Interviewer: What is the target, and where does the binder sit?

Designer: It is a putative gamma-glutamylcyclotransferase from candidate-phyla bacteria. The binder, a nanobody, is modelled against a patch of strands and adjoining loops. All structures and binding outcomes here come from prediction rather than measurement.

Interviewer: The target sequence is: MRGPSGNSRPCSVAGDDLLFVYGTLMRGFRLHALLEGRATYLTEATTPGLLFDLGSYPAALKSATGKIRGEVYRLADPGLWRALDSAEGSQYHREQAGIEQASGGRVGAYVYWYVGPLDGAVPIPGGDYRAHAPVRSIHHR

The starting nanobody is: QVQLVESGGALVQPGGSLRLSCAASGFTVNDYVMRWYRQAPGKEREWVAGMLAGSDSTSYEDSVKGRFTISRDDARNTVYLQMNSLKPEDTAVYYCNVVVEKEYWGQGTQVTVSS

Here is the predicted structure of the unmutated complex.
Amino acid sequence: MRGPSGNSRPCSVAGDDLLFVYGTLMRGFRLHALLEGRATYLTEATTPGLLFDLGSYPAALKSATGKIRGEVYRLADPGLWRALDSAEGSQYHREQAGIEQASGGRVGAYVYWYVGPLDGAVPIPGGDYRAHAPVRSIHHR
Amino acid sequence: QVQLVESGGALVQPGGSLRLSCAASGFTVNDYVMRWYRQAPGKEREWVAGMLAGSDSTSYEDSVKGRFTISRDDARNTVYLQMNSLKPEDTAVYYCNVVVEKEYWGQGTQVTVSS
């Protein structure tokens, strides 16, 4: 299976078990526990797109512009997809995209893409949720 | 130069149908998430529907789900909103929206649903 048409460069055959995460599922964030014991961290990575802060969680817009920073995981448990799909809800769609790995090379991995409203959403510069969220945490204290 | 031009708005009776068009230039619609919004008189603009780049995946605001359909024609670089079973509450100016390097809006097209 190839990544999404139009935005992706041709990449190697996508792993049906690879997930790119860019927000609260990353290491050190509140939903990461959903991956513990069920997925293996592989590498830091990027994918084309724009990232927004919706308040409680980020939204990734699939786009030919911009760059989103995140992490790639290999899921050991196929049942985890069902749990993740339920947690994301109807405004997110899981689809493959081309992923540029920090470890080198390109792979296809699933991404949860947002198509819902952006009213009140704040752009996250550089698509870097980790840099954005620590600043918010400091001010929130 | 990014431009969005909506058309197809009209006066229709309740229960009727319309198809709105959003002709895009300066970018390829398939490469971006495309959205429809609407604004009724005296109200805030509200999201209606969205369509994922490079895909047929779509989402809708609850009050239009099952009645409205967003679609894309890549050859014409145009996005559509098919609106069926129209109600007076659907009366609004409808706007097409995209985020490229920043958010862009069309001028809007007026839909009026009235007896």
């Amino acid at each position: 299976m190839r990544g999404p048409s139009g935005n992706s460069r041709p990449c190697s055959v996508a792993g049906d078990d690879l997930l790119f995460v860019y927000g609260t599922l990353m290491r050190g964030f509140r939903l990461h526990a959903l991956l513990e014991g069920r997925a293996t961290y592989l590498t830091e990575a990027t994918t084309p797109g724009l990232l927004f802060d919706l308040g409680s969680y980020p939204a990734a817009l699939k786009s030919a512009t911009g760059k989103i920073r995140g992490e790639v995981y290999r899921l050991a448990d196929p049942g985890l997809w069902r749990a993740l799909d339920s947690a994301e809800g109807s405004q997110y769609h899981r689809e493959q995209a081309g992923i540029e790995q920090a470890s080198g090379g390109r792979v296809g991995a699933y991404v949860y893409w947002y198509v819902g409203p952006l009213d009140g959403a704040v752009p996250i510069p550089g698509g870097d949720y980790r840099a954005h969220a620590p600043v918010r945490s400091i001010h929130h204290r | 130069q990014v431009q969005l031009v909506e058309s197809g708005g009209a006066l229709v009776q309740p229960g009727g149908s319309l198809r709105l068009s959003c002709a895009a230039s300066g970018f390829t619609v398939n490469d971006y998430v495309m959205r429809w919004y609407r604004q009724a008189p005296g109200k805030e603009r509200e999201w209606v529907a969205g369509m994922l780049a490079g895909s047929d995946s779509t989402s809708y605001e609850d009050s239009v789900k099952g009645r409205f359909t967003i679609s894309r024609d890549d050859a014409r670089n145009t996005v559509y909103l098919q609106m069926n079973s129209l109600k007076p509450e659907d009366t609004a100016v409808y706007y097409c929206n995209v985020v490229v390097e920043k958010e862009y809006w069309g001028q809007g097209t007026q839909v009026t649903v009235s007896s």

Numbering runs sequentially along each chain, without an antibody scheme, and the parent means the best design so far. In CDR2, Gly54 only grazes target Lys62. Is predicted binding diminished in the G54T variant?

Designer: No, it is predicted to be enhanced, and this becomes the parent. Thr54 just brushes target Glu95. Binder Val33 gains packing on target Lys62, and binder Trp47 a hydrogen bond to the target's Val115 backbone, while CDR1 loses contacts with target Ala64 and Thr65. Threonine may help by restraining a flexible loop.

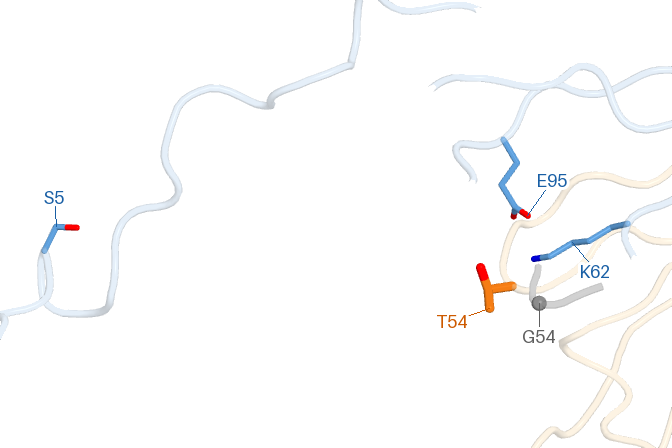
G54T, with the old residue gray, the new one orange, and target Ser5, Lys62 and Glu95 blue. The close-ups each come from a single predicted structure, whose polar contacts are dashed; the text goes by what most predictions agree on, which may be fewer bonds.

Interviewer: In CDR3, the backbone of Val100 hydrogen-bonds to target Thr65. What is the expected affinity change for V100I?

Designer: A large predicted decrease. The variant cannot be placed reliably on the target. Perhaps the extra carbon does not fit, though there are no contacts to confirm that.

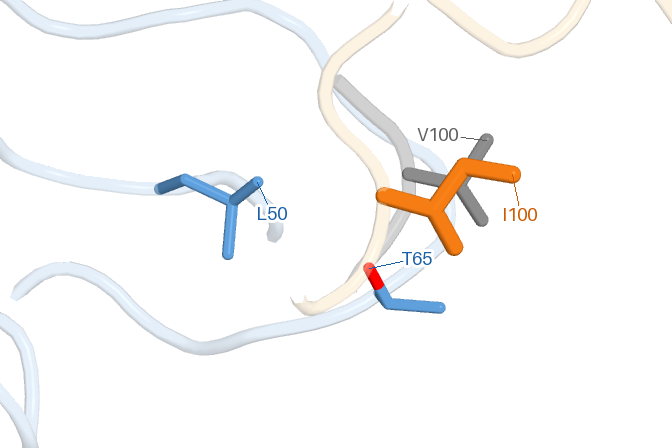
V100I with target Leu50 and Thr65.

Interviewer: Ser57 in CDR2 rests against target His93. Should S57V be considered a downgrade from the parent?

Designer: Yes, a severe predicted downgrade, leaving no dependable binding arrangement. A branched, greasy side chain probably suits this polar spot less well than a small hydroxyl does.

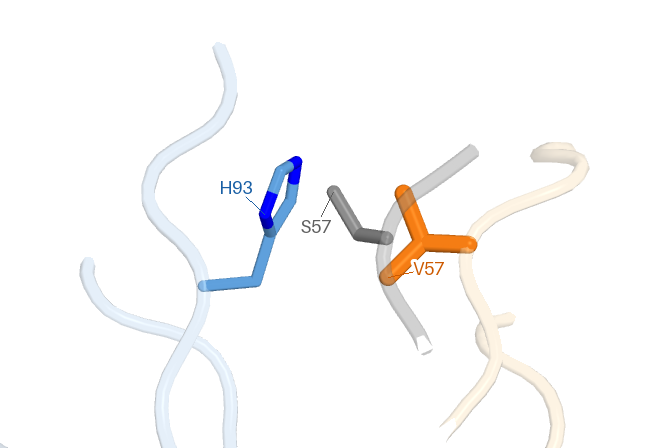
S57V with target His93.

Interviewer: Asn30 in CDR1 makes glancing contact with target Lys62. Does N30D compromise recognition?

Designer: Yes, modelled recognition is compromised, so Asn30 stays. Aspartate makes the same marginal contact despite its negative charge, and the contacts do not explain the loss.

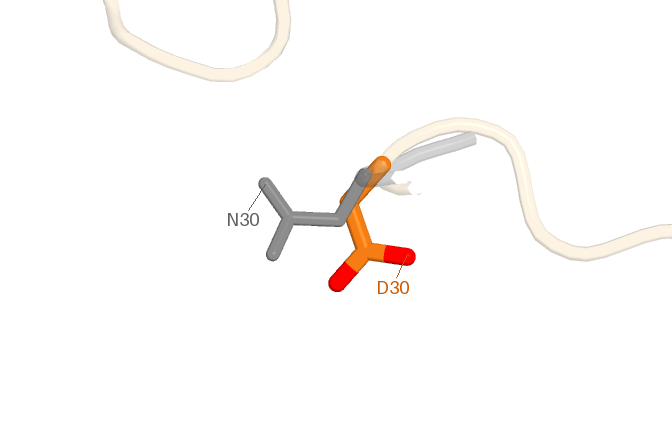
N30D, with no target residue near enough to draw.

Interviewer: Leu52 in CDR2 lies against target Lys62, Glu95 and Trp113. Could L52N weaken the interaction?

Designer: Unlikely; it is predicted to strengthen it, and L52N joins G54T in the parent. Asn52 hydrogen-bonds to target Glu95 and touches target Val115. The CDR1 contacts lost with G54T return, while those gained by binder Val33 and Trp47 go. An amide is plausibly a better neighbour for a carboxylate than leucine's hydrocarbon is.

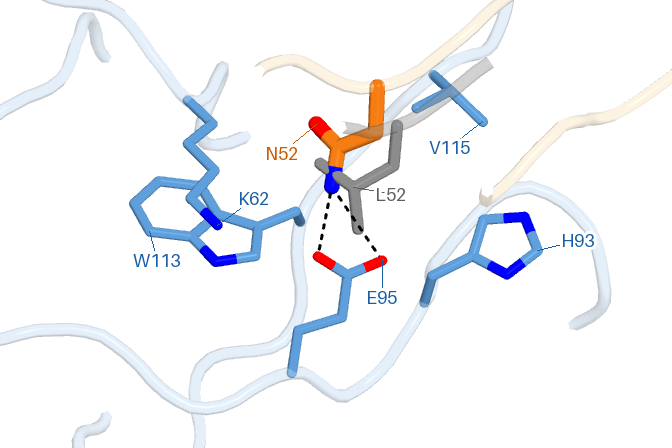
L52N with target Lys62, His93, Glu95, Trp113 and Val115.

Interviewer: Ser55 in CDR2 also hydrogen-bonds to target Glu95. Is binding diminished in the S55G variant?

Designer: Yes, predicted binding is greatly diminished, and no convincing complex emerges. Glycine removes the hydroxyl and loosens the backbone, either of which could unsettle the loop.

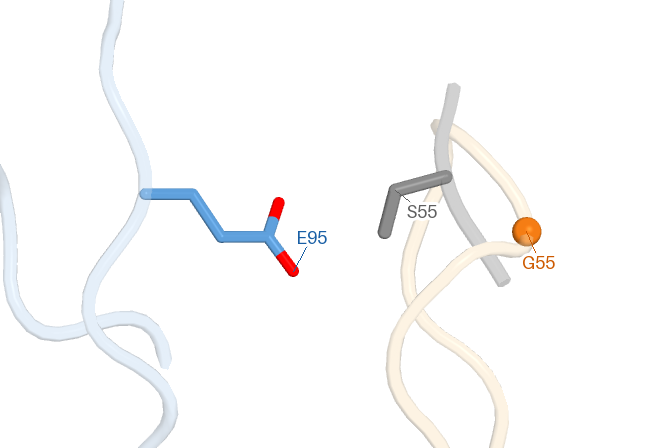
S55G laid onto the parent's pose, with target Glu95.

Interviewer: Further along CDR2, Thr58 makes a backbone hydrogen bond to target His93. What affinity change is expected for T58P?

Designer: A steep decrease is expected. Pro58 scarcely reaches His93, and that bond is gone. Binder Thr54 replaces Ser55 in bonding to target Glu95, and CDR1 loses some of its hold on target Ala64 and Thr65. Proline lacks a backbone NH and restricts backbone shape, which probably disrupts the pairing with His93.

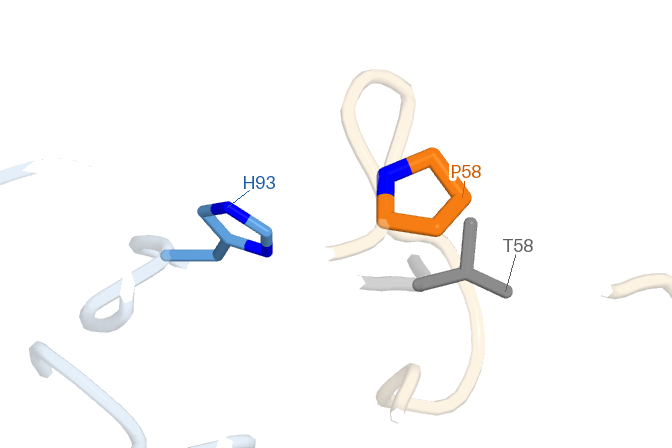
T58P with target His93.

Interviewer: Asp31 in CDR1 sits against target Ala64, and their backbones share a hydrogen bond. Would D31Y count as a downgrade?

Designer: Yes, a downgrade in the predictions. Tyr31 keeps both interactions, so the contacts offer no explanation. Lost charge or added bulk might matter.

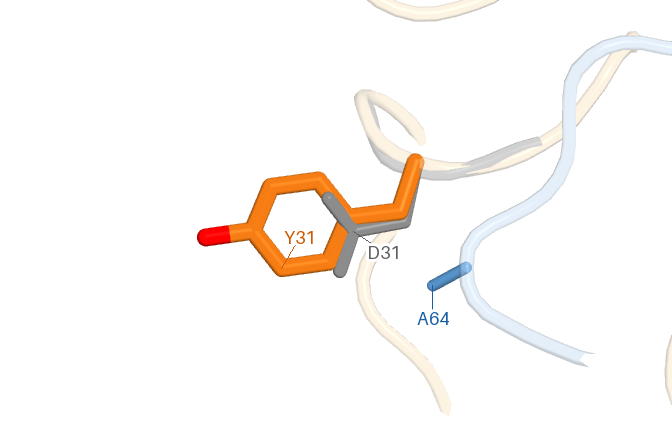
D31Y with target Ala64.

Interviewer: Return to binder Ser55 and its hydrogen bond to target Glu95. Does S55K compromise recognition?

Designer: Yes, recognition is predicted to suffer. Lys55 finds no lasting partner, despite Glu95's opposite charge. Binder Asn52 loses its Glu95 bond and meets target Trp113, binder Thr54 bonds to Glu95 instead, and CDR1 sheds contacts. Taken with the glycine result, this suggests that serine's short, well-placed hydroxyl matters.

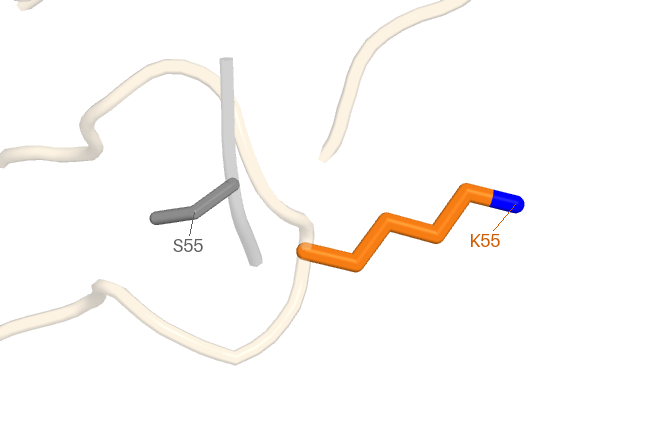
S55K, with the parent laid onto the new pose and no target residue near enough to draw.

Interviewer: T58A+E103S changes binder Thr58, whose backbone bonds to target His93, and Glu103 in CDR3, which has no persistent target contact. Could the pair weaken the interaction?

Designer: Unlikely; the computed interaction strengthens, and both mutations enter the parent. Ala58 keeps the backbone bond, and Ser103 still has no steady partner. Binder Trp47 regains its bond to the target's Val115 backbone, and binder Asn52 adds packing on target Trp113. Threonine's side chain seems dispensable, but neither mutation can be credited alone.

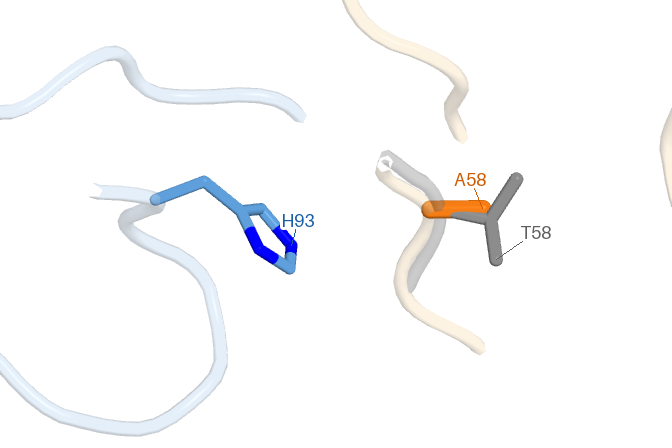
T58A with target His93.

Interviewer: Arg35 in CDR1 leans on target Leu118. Is binding diminished with R35N?

Designer: No, predicted binding is about the same, so the parent keeps arginine. Asn35 just skims target Gly116. Binder Ser59 gains contacts with target Val115, while binder Val33 and Trp47 lose theirs and Asn52 leaves target Trp113. These shifts may roughly cancel.

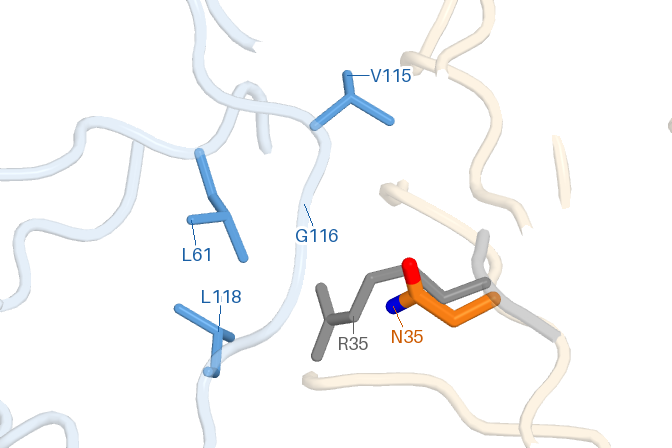
R35N with target Leu61, Val115, Gly116 and Leu118.

Interviewer: Gly50 in CDR2 lightly touches target Val115. What is the expected affinity change for G50R?

Designer: A large predicted drop, with no trustworthy placement of the binder. There is probably too little room for arginine where glycine lets the target approach.

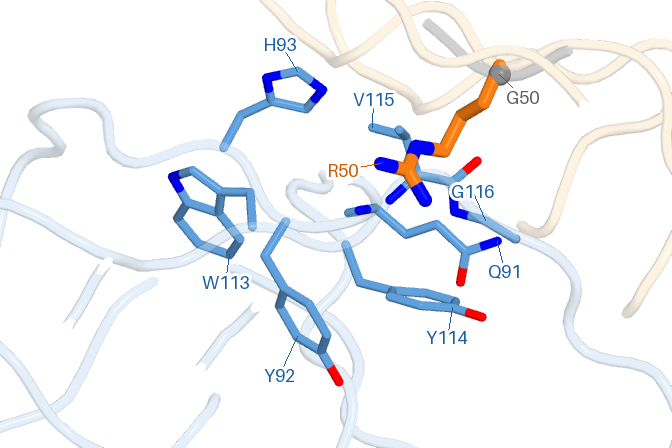
G50R laid onto the parent's pose, with target residues including His93, Trp113 and Val115.

Interviewer: Binder Ala58 bonds through its backbone to target His93, while Ser103 has no stable contact. Should we regard A58T+S103R as a downgrade?

Designer: Yes, a major one by prediction. Thr58 keeps the bond. Arg103 lies against target Leu118 and hydrogen-bonds to the backbones of Leu118 and Ala121. Elsewhere, binder Arg35 and Tyr37 gain contacts, Asn52 swaps one, and Trp47 and Thr54 lose contacts with target Val115 and Lys62, respectively. Arginine may pull the binder out of position, but the two mutations are not separated here. New contacts need not mean a better design.

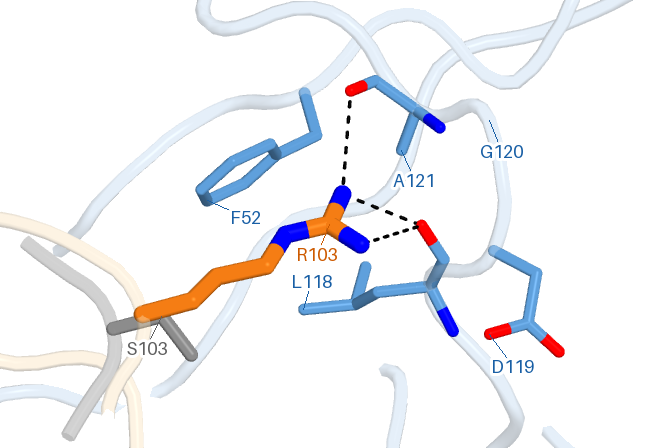
S103R with target Phe52, Leu118, Asp119, Gly120 and Ala121.

Interviewer: D31V+A58P alters binder Asp31 and Ala58, whose backbones bond to target Ala64 and His93, respectively. Does it compromise recognition?

Designer: Yes, predicted recognition is badly compromised, and no reliable complex forms in the model. Proline is a reasonable suspect given T58P, though valine may contribute.

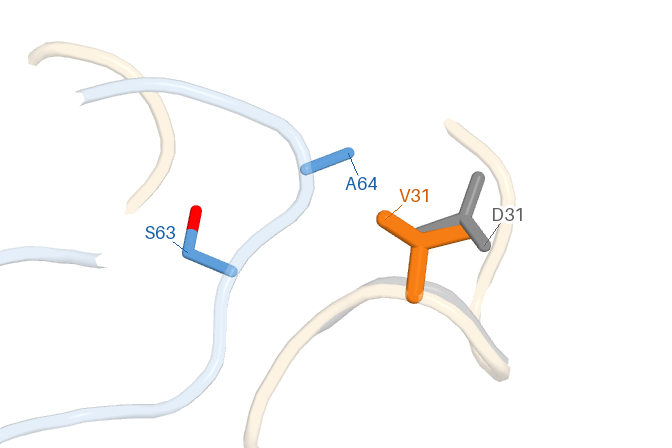
D31V laid onto the parent's pose, with target Ser63 and Ala64.

Interviewer: Take binder Asp31 alone, with its packing and backbone bond to target Ala64. Could D31E weaken the interaction?

Designer: Unlikely; it is expected to stay similar, and the parent keeps aspartate. Glu31 preserves both contacts. Since tyrosine also preserves them yet fares worse, an acidic side chain may be preferred.

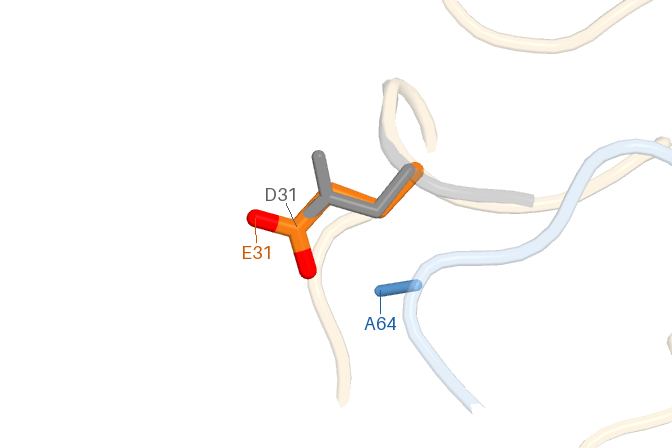
D31E with target Ala64.

Interviewer: Which design comes out best overall?

Designer: G54T+L52N+T58A+E103S, which is predicted to bind far better than the start and has a confidently modelled interface. Its sequence is: QVQLVESGGALVQPGGSLRLSCAASGFTVNDYVMRWYRQAPGKEREWVAGMNATSDSASYEDSVKGRFTISRDDARNTVYLQMNSLKPEDTAVYYCNVVVEKSYWGQGTQVTVSS

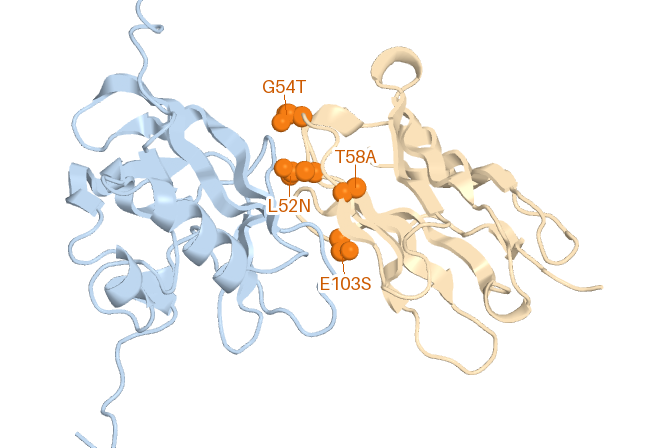
The final complex, with the target pale blue, the binder pale orange, and side chains that differ from the start as orange spheres.

Interviewer: So what does this target want from a binder?

Designer: The predictions favor compact, polar CDR2 side chains. Binder Asn52, Ser55 and Ser57 hydrogen-bond to target Glu95, Thr54 to target Lys62, and Ser59 to target His93 and Ser90. Position 58 bonds to His93 through its backbone, so alanine suffices.

Alongside these, they favor hydrophobic and aromatic packing: binder Val33 on target Leu61 and Val115, Val99 on target Leu50, Phe52 and Leu61, and framework Trp47 on target Gly116 and Pro117. In CDR1, an acidic residue at 31 and Tyr32 meet the target loop around Ala64, while position 35 accepts arginine or asparagine.

In the binder, they disfavor proline at 58, arginine at 50, glycine or lysine at 55, valine at 57, isoleucine at 100, aspartate at 30, tyrosine at 31, and Arg103 combined with Thr58. An opposite charge near a charged target residue is not enough; well-placed hydrogen bonds and a close fit appear to count for more.